# Mutational analysis of a nanobody against a DUF305 protein

The target is a DUF305 domain-containing protein from *Sphingomonas*, or possibly one domain of it. The site is a helical surface where arginines and glutamines lie among nonpolar side chains.

Target sequence: MVGERGNWRVRVRKAVLSAIALAAIAGGTAVAQQSGHAGHRQPGGMIMQATPANPYPPAEMRMHERMMAAVGTDSTETWVRKMIEHHRGGIEMSQMVIRQTRDQKVRQMATKTVAMQQKEVAELNAWLRAHGKRAQ

Starting nanobody: QVQLQESGGGLVQAGGSLRLSCAASGTLSDDNLAGWYRQAPGKEREFVATIVIGDDTAYADSVKGRFTISRDNAKNTVYLQMNSLKPEDTAVYYCAVNRSLSDTRLYWGQGTQVTVSS

Here is the predicted structure of the unmutated complex.
């Protein structure tokens, strides 16, 4: 009877998938990336610069760079590594809004997001360790 | 460089209480994120609690209502008050912090053992 080992792997995968579905809110950050080659019109530094109304571009750029660099030995490990960096970017932006907002509901939502994404990062790193891989 | 030292672990009977402390030294921004994690033997490390900028808190479901995270920024110390302890709370407890708002990688302490006997 080998059920406990199989159950552990199923629970880990289920938890990772569930938590990632809840984190899909941050999926729009890729839209801030624009194709920028010679001859292309790109909104000048407004997308790249923080403003009072949009302080997030530096955090978005850090997240993007870290996600691009997050590569494993196959597509499964690569996805795990990219999701760790995606969540770290979400944690950073959530802490930024907590610092700045006077809106109690947004503060509560961002605080819950930090905790959930920290939990998911721990679970993703646990998968790496369970498969003999260096944590990230 | 950040160094973290947990203390306050020990042996306690079920239903009892412990208070863990995590003293941080080195360079930490006042807006750092702090948290507690735990690892039972043969198990994966799991999230327990976090305290975010502005001192809002959040907890894993398994400890909600029993555990309280807090911090004292003047002492650069994070606490975990653990009440109504159960045998399944037995683990090595780790403190973790990031260095600053933009550096969300966690730095870890060495851990403190908590053992809850039936």
């Amino acid at each position: 009877m080998v059920g406990e080992r199989g159950n552990w792997r199923v629970r880990v995968r289920k938890a990772v998938l569930s938590a990632i579905a809840l984190a899909a809110i941050a999926g729009g950050t890729a839209v801030a990336q624009q194709s920028g080659h010679a001859g292309h019109r790109q909104p000048g530094g407004m997308i790249m610069q923080a403003t009072p109304a949009n302080p997030y571009p530096p955090a978005e750029m850090r997240m993007h760079e870290r996600m691009m660099a997050a590569v494993g030995t196959d597509s499964t490990e690569t996805w795990v590594r990219k999701m760790i960096e995606h969540h770290r970017g979400g944690i950073e932006m959530s802490q930024m809004v907590i610092r700045q907002t006077r809106d109690q509901k947004v503060r509560q939502m961002a605080t819950k997001t930090v905790a959930m994404q920290q939990k998911e990062v721990a679970e993703l790193n646990a998968w790496l360790r369970a498969h003999g891989k260096r944590a990230q | 460089q950040v160094q973290l030292q947990e203390s306050g672990g020990g042996l306690v009977q079920a239903g009892g209480s412990l208070r863990l402390s995590c003293a941080a030294s080195g360079t930490l921004s006042d807006d750092n994120l702090a948290g507690w994690y735990r690892q039972a033997p043969g198990k994966e490390r799991e999230f327990v609690a976090t305290i975010v900028i502005g001192d809002d808190t959040a907890y894993a479901d398994s400890v909600k209502g029993r555990f309280t995270i807090s911090r004292d920024n003047a002492k650069n110390t994070v606490y975990l008050q653990m009440n109504s302890l159960k045998p399944e709370d037995t683990a090595v407890y780790y403190c973790a912090v990031n260095r600053s708002l933009s550096d969300t990688r966690l730095y870890w302490g060495q851990g403190t053992q908590v053992t809850v006997s039936s």

Residues are numbered sequentially along each chain, not by an antibody scheme, and all mutations are in the binder. Every structure and change in binding described here is computed rather than measured.

## 1. L106→I

L106, in CDR3, only grazes target Q118. Were the binder to take on L106→I, the predicted result would be weaker binding. Isoleucine finds no lasting contact, and binder D56 loses its salt bridge to target R107, an indirect effect the contacts do not explain. Leucine stays.

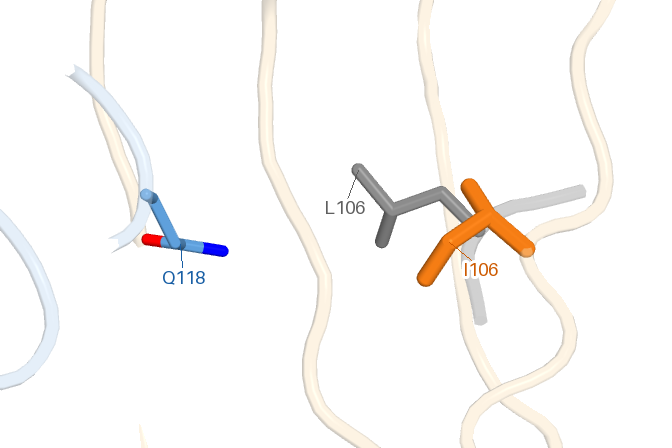
L106→I near target Q118, with the old side chain gray, the new one orange and target residues blue. These views use one predicted model apiece and draw its polar contacts as dashes; the text follows the consensus of the predictions, so the two can differ.

## 2. L101→I

L101, also in CDR3, rests against target Q95 and M96. Predicted binding under L101→I is improved. The partners are unchanged, so the reason is unclear, though isoleucine's branching may fit them better. The mutation is carried forward.

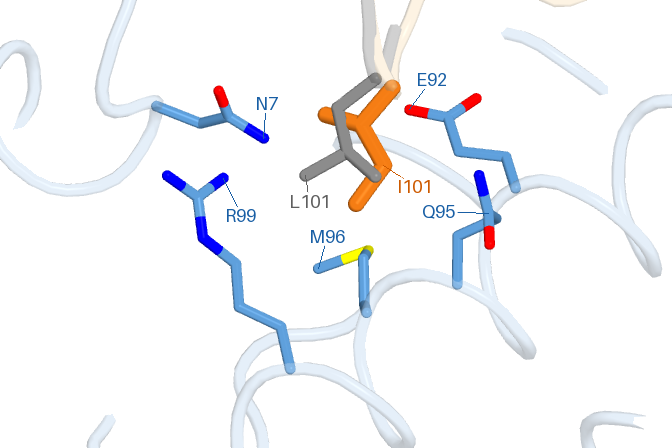
L101→I near target Q95 and M96, with the old binder laid onto the new pose.

## 3. D31→N/D56→T

D31 in CDR1 forms a salt bridge with target R99, while D56 in CDR2 lies against target R107 and T111. D31→N/D56→T is a major predicted downgrade, yielding no reliable model of the complex. Removing two negative charges beside arginines may be responsible, but neither mutation can be blamed individually. Both are discarded.

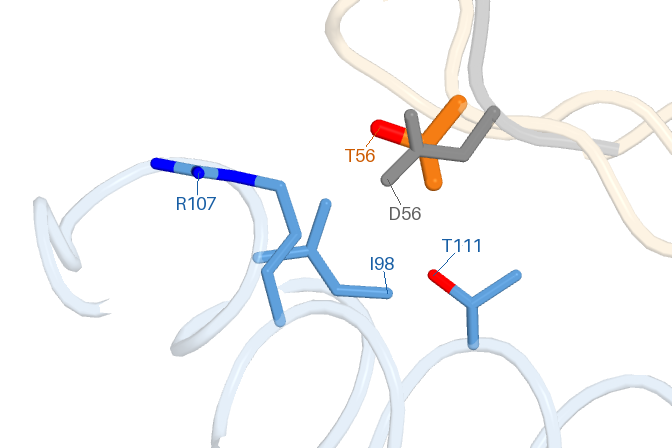
D56→T near target I98, R107 and T111.

## 4. D56→N

Here D56, against target R107 and T111, becomes its neutral amide. In the model, D56→N makes the binder far less adherent. Asparagine keeps both neighbours, but the binder shifts: its F47 and T50 lose target Q118, while its R105 and L106 reach target R88 and Q118, respectively. The rearrangement probably accounts for the loss, and the mutation is set aside.

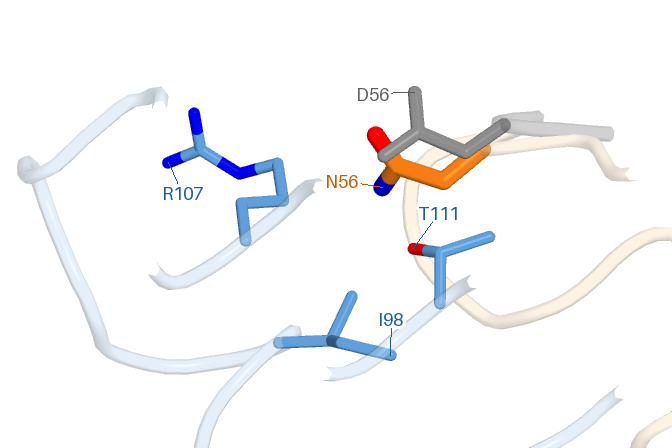
D56→N near target I98, R107 and T111.

## 5. L33→I/T104→Q

L33 in CDR1 contacts target Q95, V114 and Q118; T104 in CDR3 just brushes target R88, I91 and E92. The computed verdict on L33→I/T104→Q is stabilizing. I33 retains only Q95, but the longer Q104 settles against all three of its neighbours, and binder S102 gains target R62. Greater reach may help, although the mutations are not separated here. Both are kept.

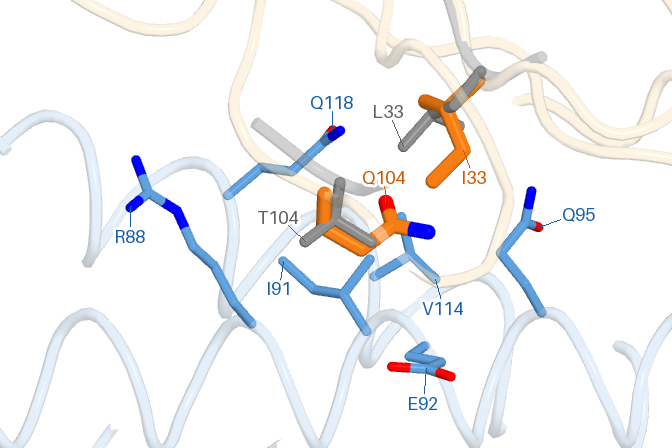
L33→I/T104→Q near target R88, I91, E92, Q95, V114 and Q118.

## 6. D56→N

In the best design so far, D56 touches target R107 and T111 and hydrogen-bonds to the latter. Carrying D56→N, this binder is expected to attach much more firmly. N56 lies against target I98 and R107, binder I33 reaches target V114, and binder N98 and the D31 backbone hydrogen-bond to target Q95.

The mutation is adopted. Only L33→I/T104→Q distinguishes this background from that of trial 4, so asparagine's value apparently depends on how the other loops seat the binder.

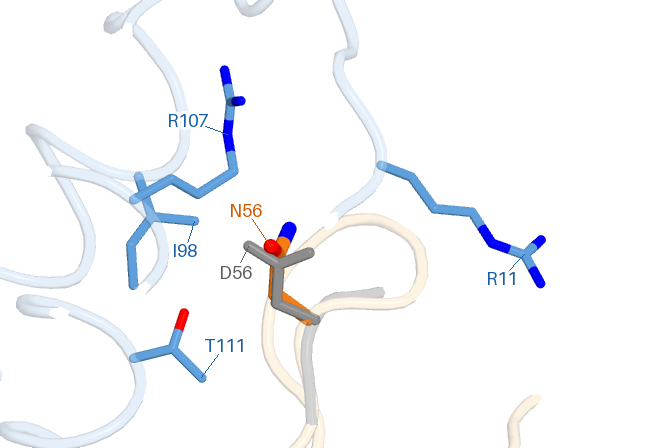
D56→N near target I98, R107 and T111, with the old binder laid onto the new pose.

## 7. I53→F/D55→L

In CDR2, I53 leans on target R99, and D55 has no persistent partner. With I53→F/D55→L, the predicted result is a severe loss of binding. No dependable pose emerges; added bulk or lost charge could be the cause. Neither mutation is retained.

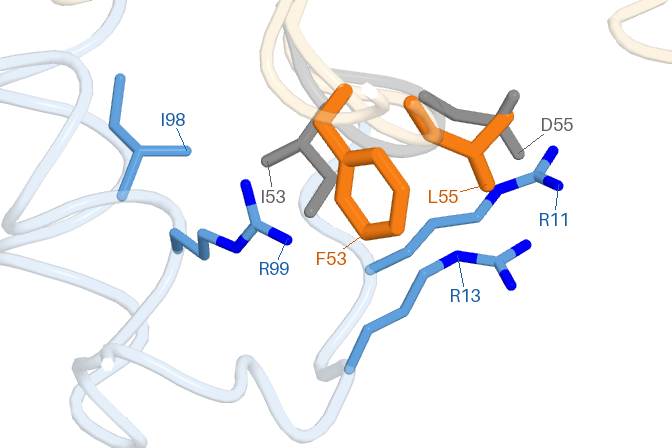
I53→F/D55→L near target I98 and R99, with the variant laid onto the earlier pose.

## 8. N98→V

Binder N98, in CDR3, hydrogen-bonds to target Q95. Modelled binding under N98→V is greatly impaired, and the binder cannot be placed with confidence. Valine's side chain cannot make that bond, which is a plausible cause. Asparagine remains.

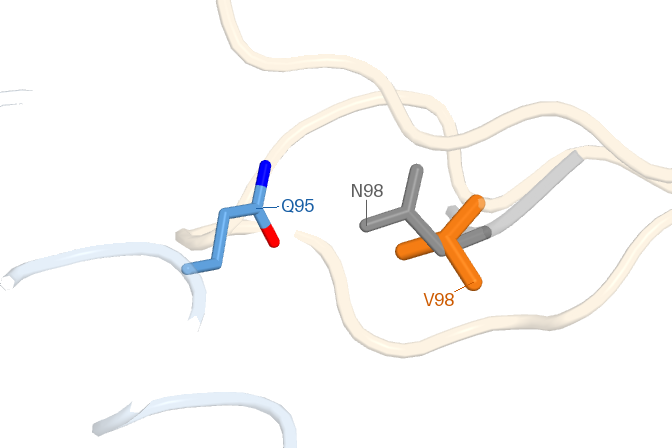
N98→V near target Q95, with the variant laid onto the earlier pose.

## 9. N56→V

N56 sits against target I98 and R107. N56→V amounts to a steep downgrade in predicted binding. Valine touches target T111 instead, and the displaced binder loses its contacts from Y37 to target A122 and from I53 to target R99. A branched, nonpolar side chain seems ill suited here and is rejected.

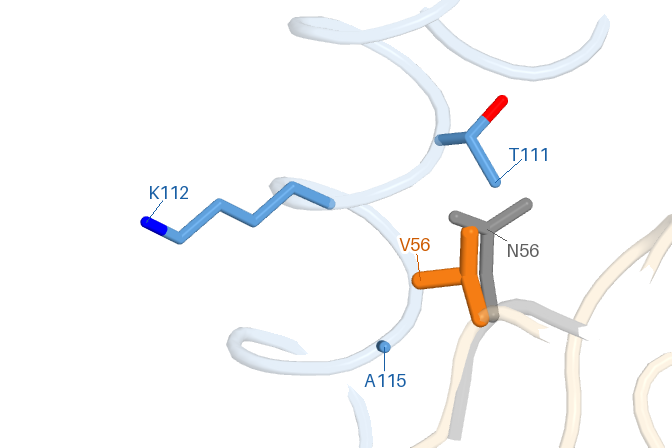
N56→V near target T111, K112 and A115, with the old binder laid onto the new pose.

## 10. D103→I

D103, in CDR3, makes only marginal contact with target R66. D103→I leaves the modelled binder far less adherent, without a credible pose. So slight a contact hardly explains this; aspartate may shape the loop or offset nearby positive charge. It is retained.

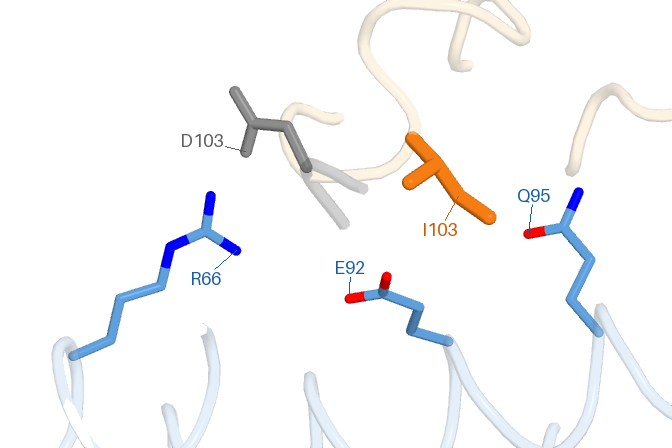
D103→I near target R66, E92 and Q95, with the variant laid onto the earlier pose.

## 11. I33→F

I33 nestles against target Q95 and V114. I33→F is computed to be strongly destabilizing. The ring touches target V114 and Q118, but the binder moves: its N98 and Q104 lose their hydrogen bonds to target Q95, and Q104 leaves target E92. Phenylalanine is probably too bulky, so isoleucine stays.

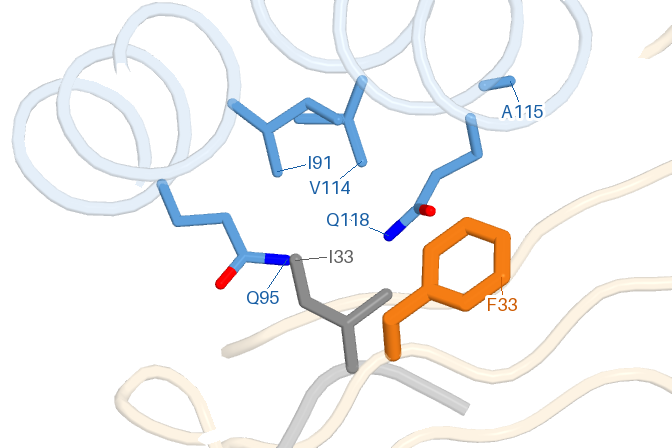
I33→F near target Q95, V114 and Q118.

## 12. T50→L

T50, in CDR2, touches target A115 and hydrogen-bonds to target Q118. Carrying T50→L, the binder is expected to attach much less firmly. Leucine contacts target V114 and A115 but lacks the bonding hydroxyl. Despite gains elsewhere, framework Y37 and E44 lose target A122 and A126, and binder V52 loses target I98. A small polar residue seems to fit better, and threonine is kept.

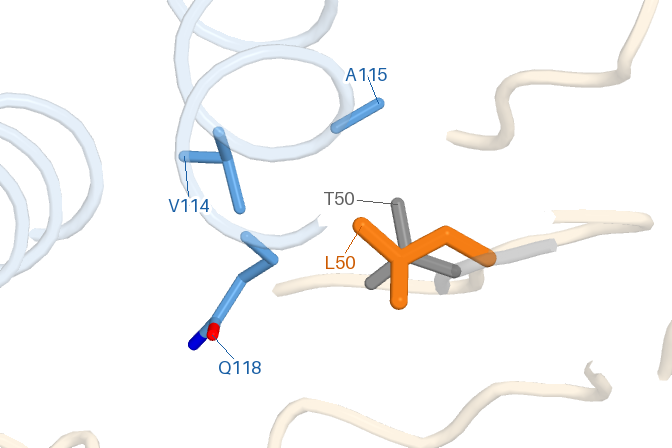
T50→L near target V114, A115 and Q118.

## 13. S102→P/Q104→T

Binder S102 touches target R62, and its backbone hydrogen-bonds to target R66. Binder Q104 spans target R88, I91 and E92 and hydrogen-bonds to target Q95. Under S102→P/Q104→T, a large loss of binding is predicted.

P102 keeps only R62, and T104 only I91. The pose moves, costing framework contacts and bringing binder R105 near the like-charged target R88. Proline's missing backbone NH and threonine's short reach could each contribute. The pair is dropped.

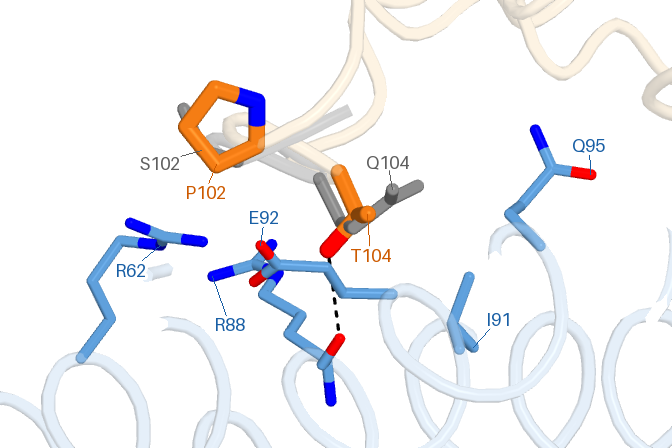
S102→P/Q104→T near target R62, R88, I91, E92 and Q95.

## 14. N56→R

N56 still adjoins target I98 and R107. Predicted binding under N56→R is sharply impaired. Arginine hydrogen-bonds to the target's own Q104 but puts positive charge against target R107, and binder I33 and V52 lose target V114 and I98. Repulsion and size are likely causes. Asparagine is retained.

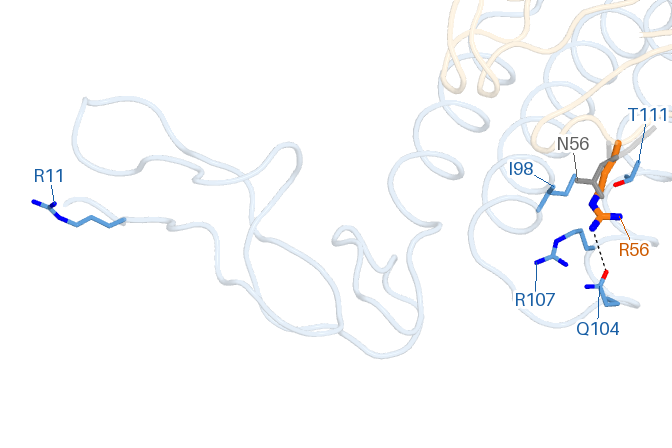
N56→R near target I98, Q104 and R107.

## 15. D31→G

D31 pairs with target R99 and hydrogen-bonds through its backbone to target Q95. D31→G is a substantial predicted downgrade. The backbone bond survives, but the salt bridge disappears, along with the bond from binder N98 to target Q95 and framework contacts with target A122 and A126. A new backbone bond from binder D30 to target R99 apparently cannot replace the charge pair. Aspartate stays.

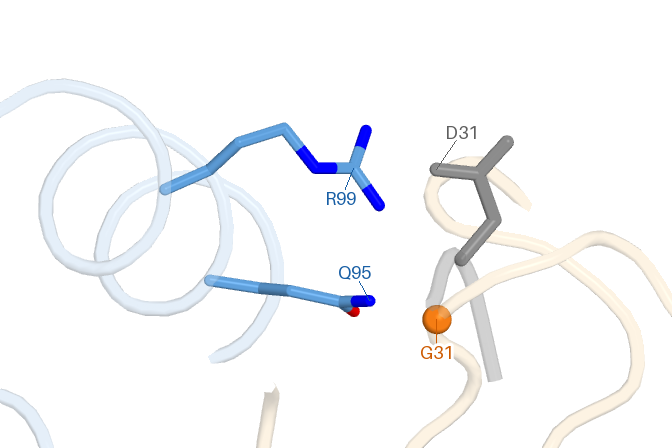
D31→G near target Q95 and R99.

## What the target favors

The best design overall, from trial 6, carries L33→I/D56→N/L101→I/T104→Q. It has a confidently modelled interface and is predicted to bind far better than the starting nanobody.

Final sequence: QVQLQESGGGLVQAGGSLRLSCAASGTLSDDNIAGWYRQAPGKEREFVATIVIGDNTAYADSVKGRFTISRDNAKNTVYLQMNSLKPEDTAVYYCAVNRSISDQRLYWGQGTQVTVSS

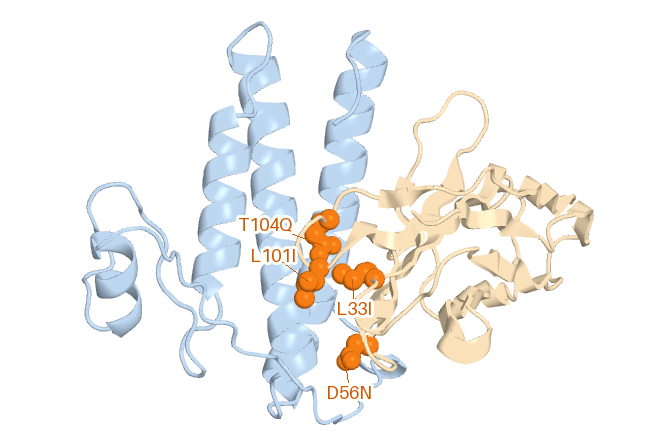
The final complex, with the target pale blue, the binder pale orange and the mutated side chains as orange spheres.

The predictions favor an interface centred on target Q95, hydrogen-bonded by the amides of binder N98 and Q104 and the D31 backbone, and flanked by isoleucines at binder positions 33 and 101. They also favor an acid at 31 facing target R99, a small hydroxyl side chain at 50 facing target Q118, and aspartate at 103. Asparagine suits 56, but only in the background containing I33 and Q104. Framework Y37, E44 and F47, never varied, cover the target helix from A115 to R129.

The models disfavor an aromatic ring at 33, positive charge beside target R107, and nonpolar replacements at 50, 56, 98 or 103. Even conservative mutations are best judged in the design that will carry them.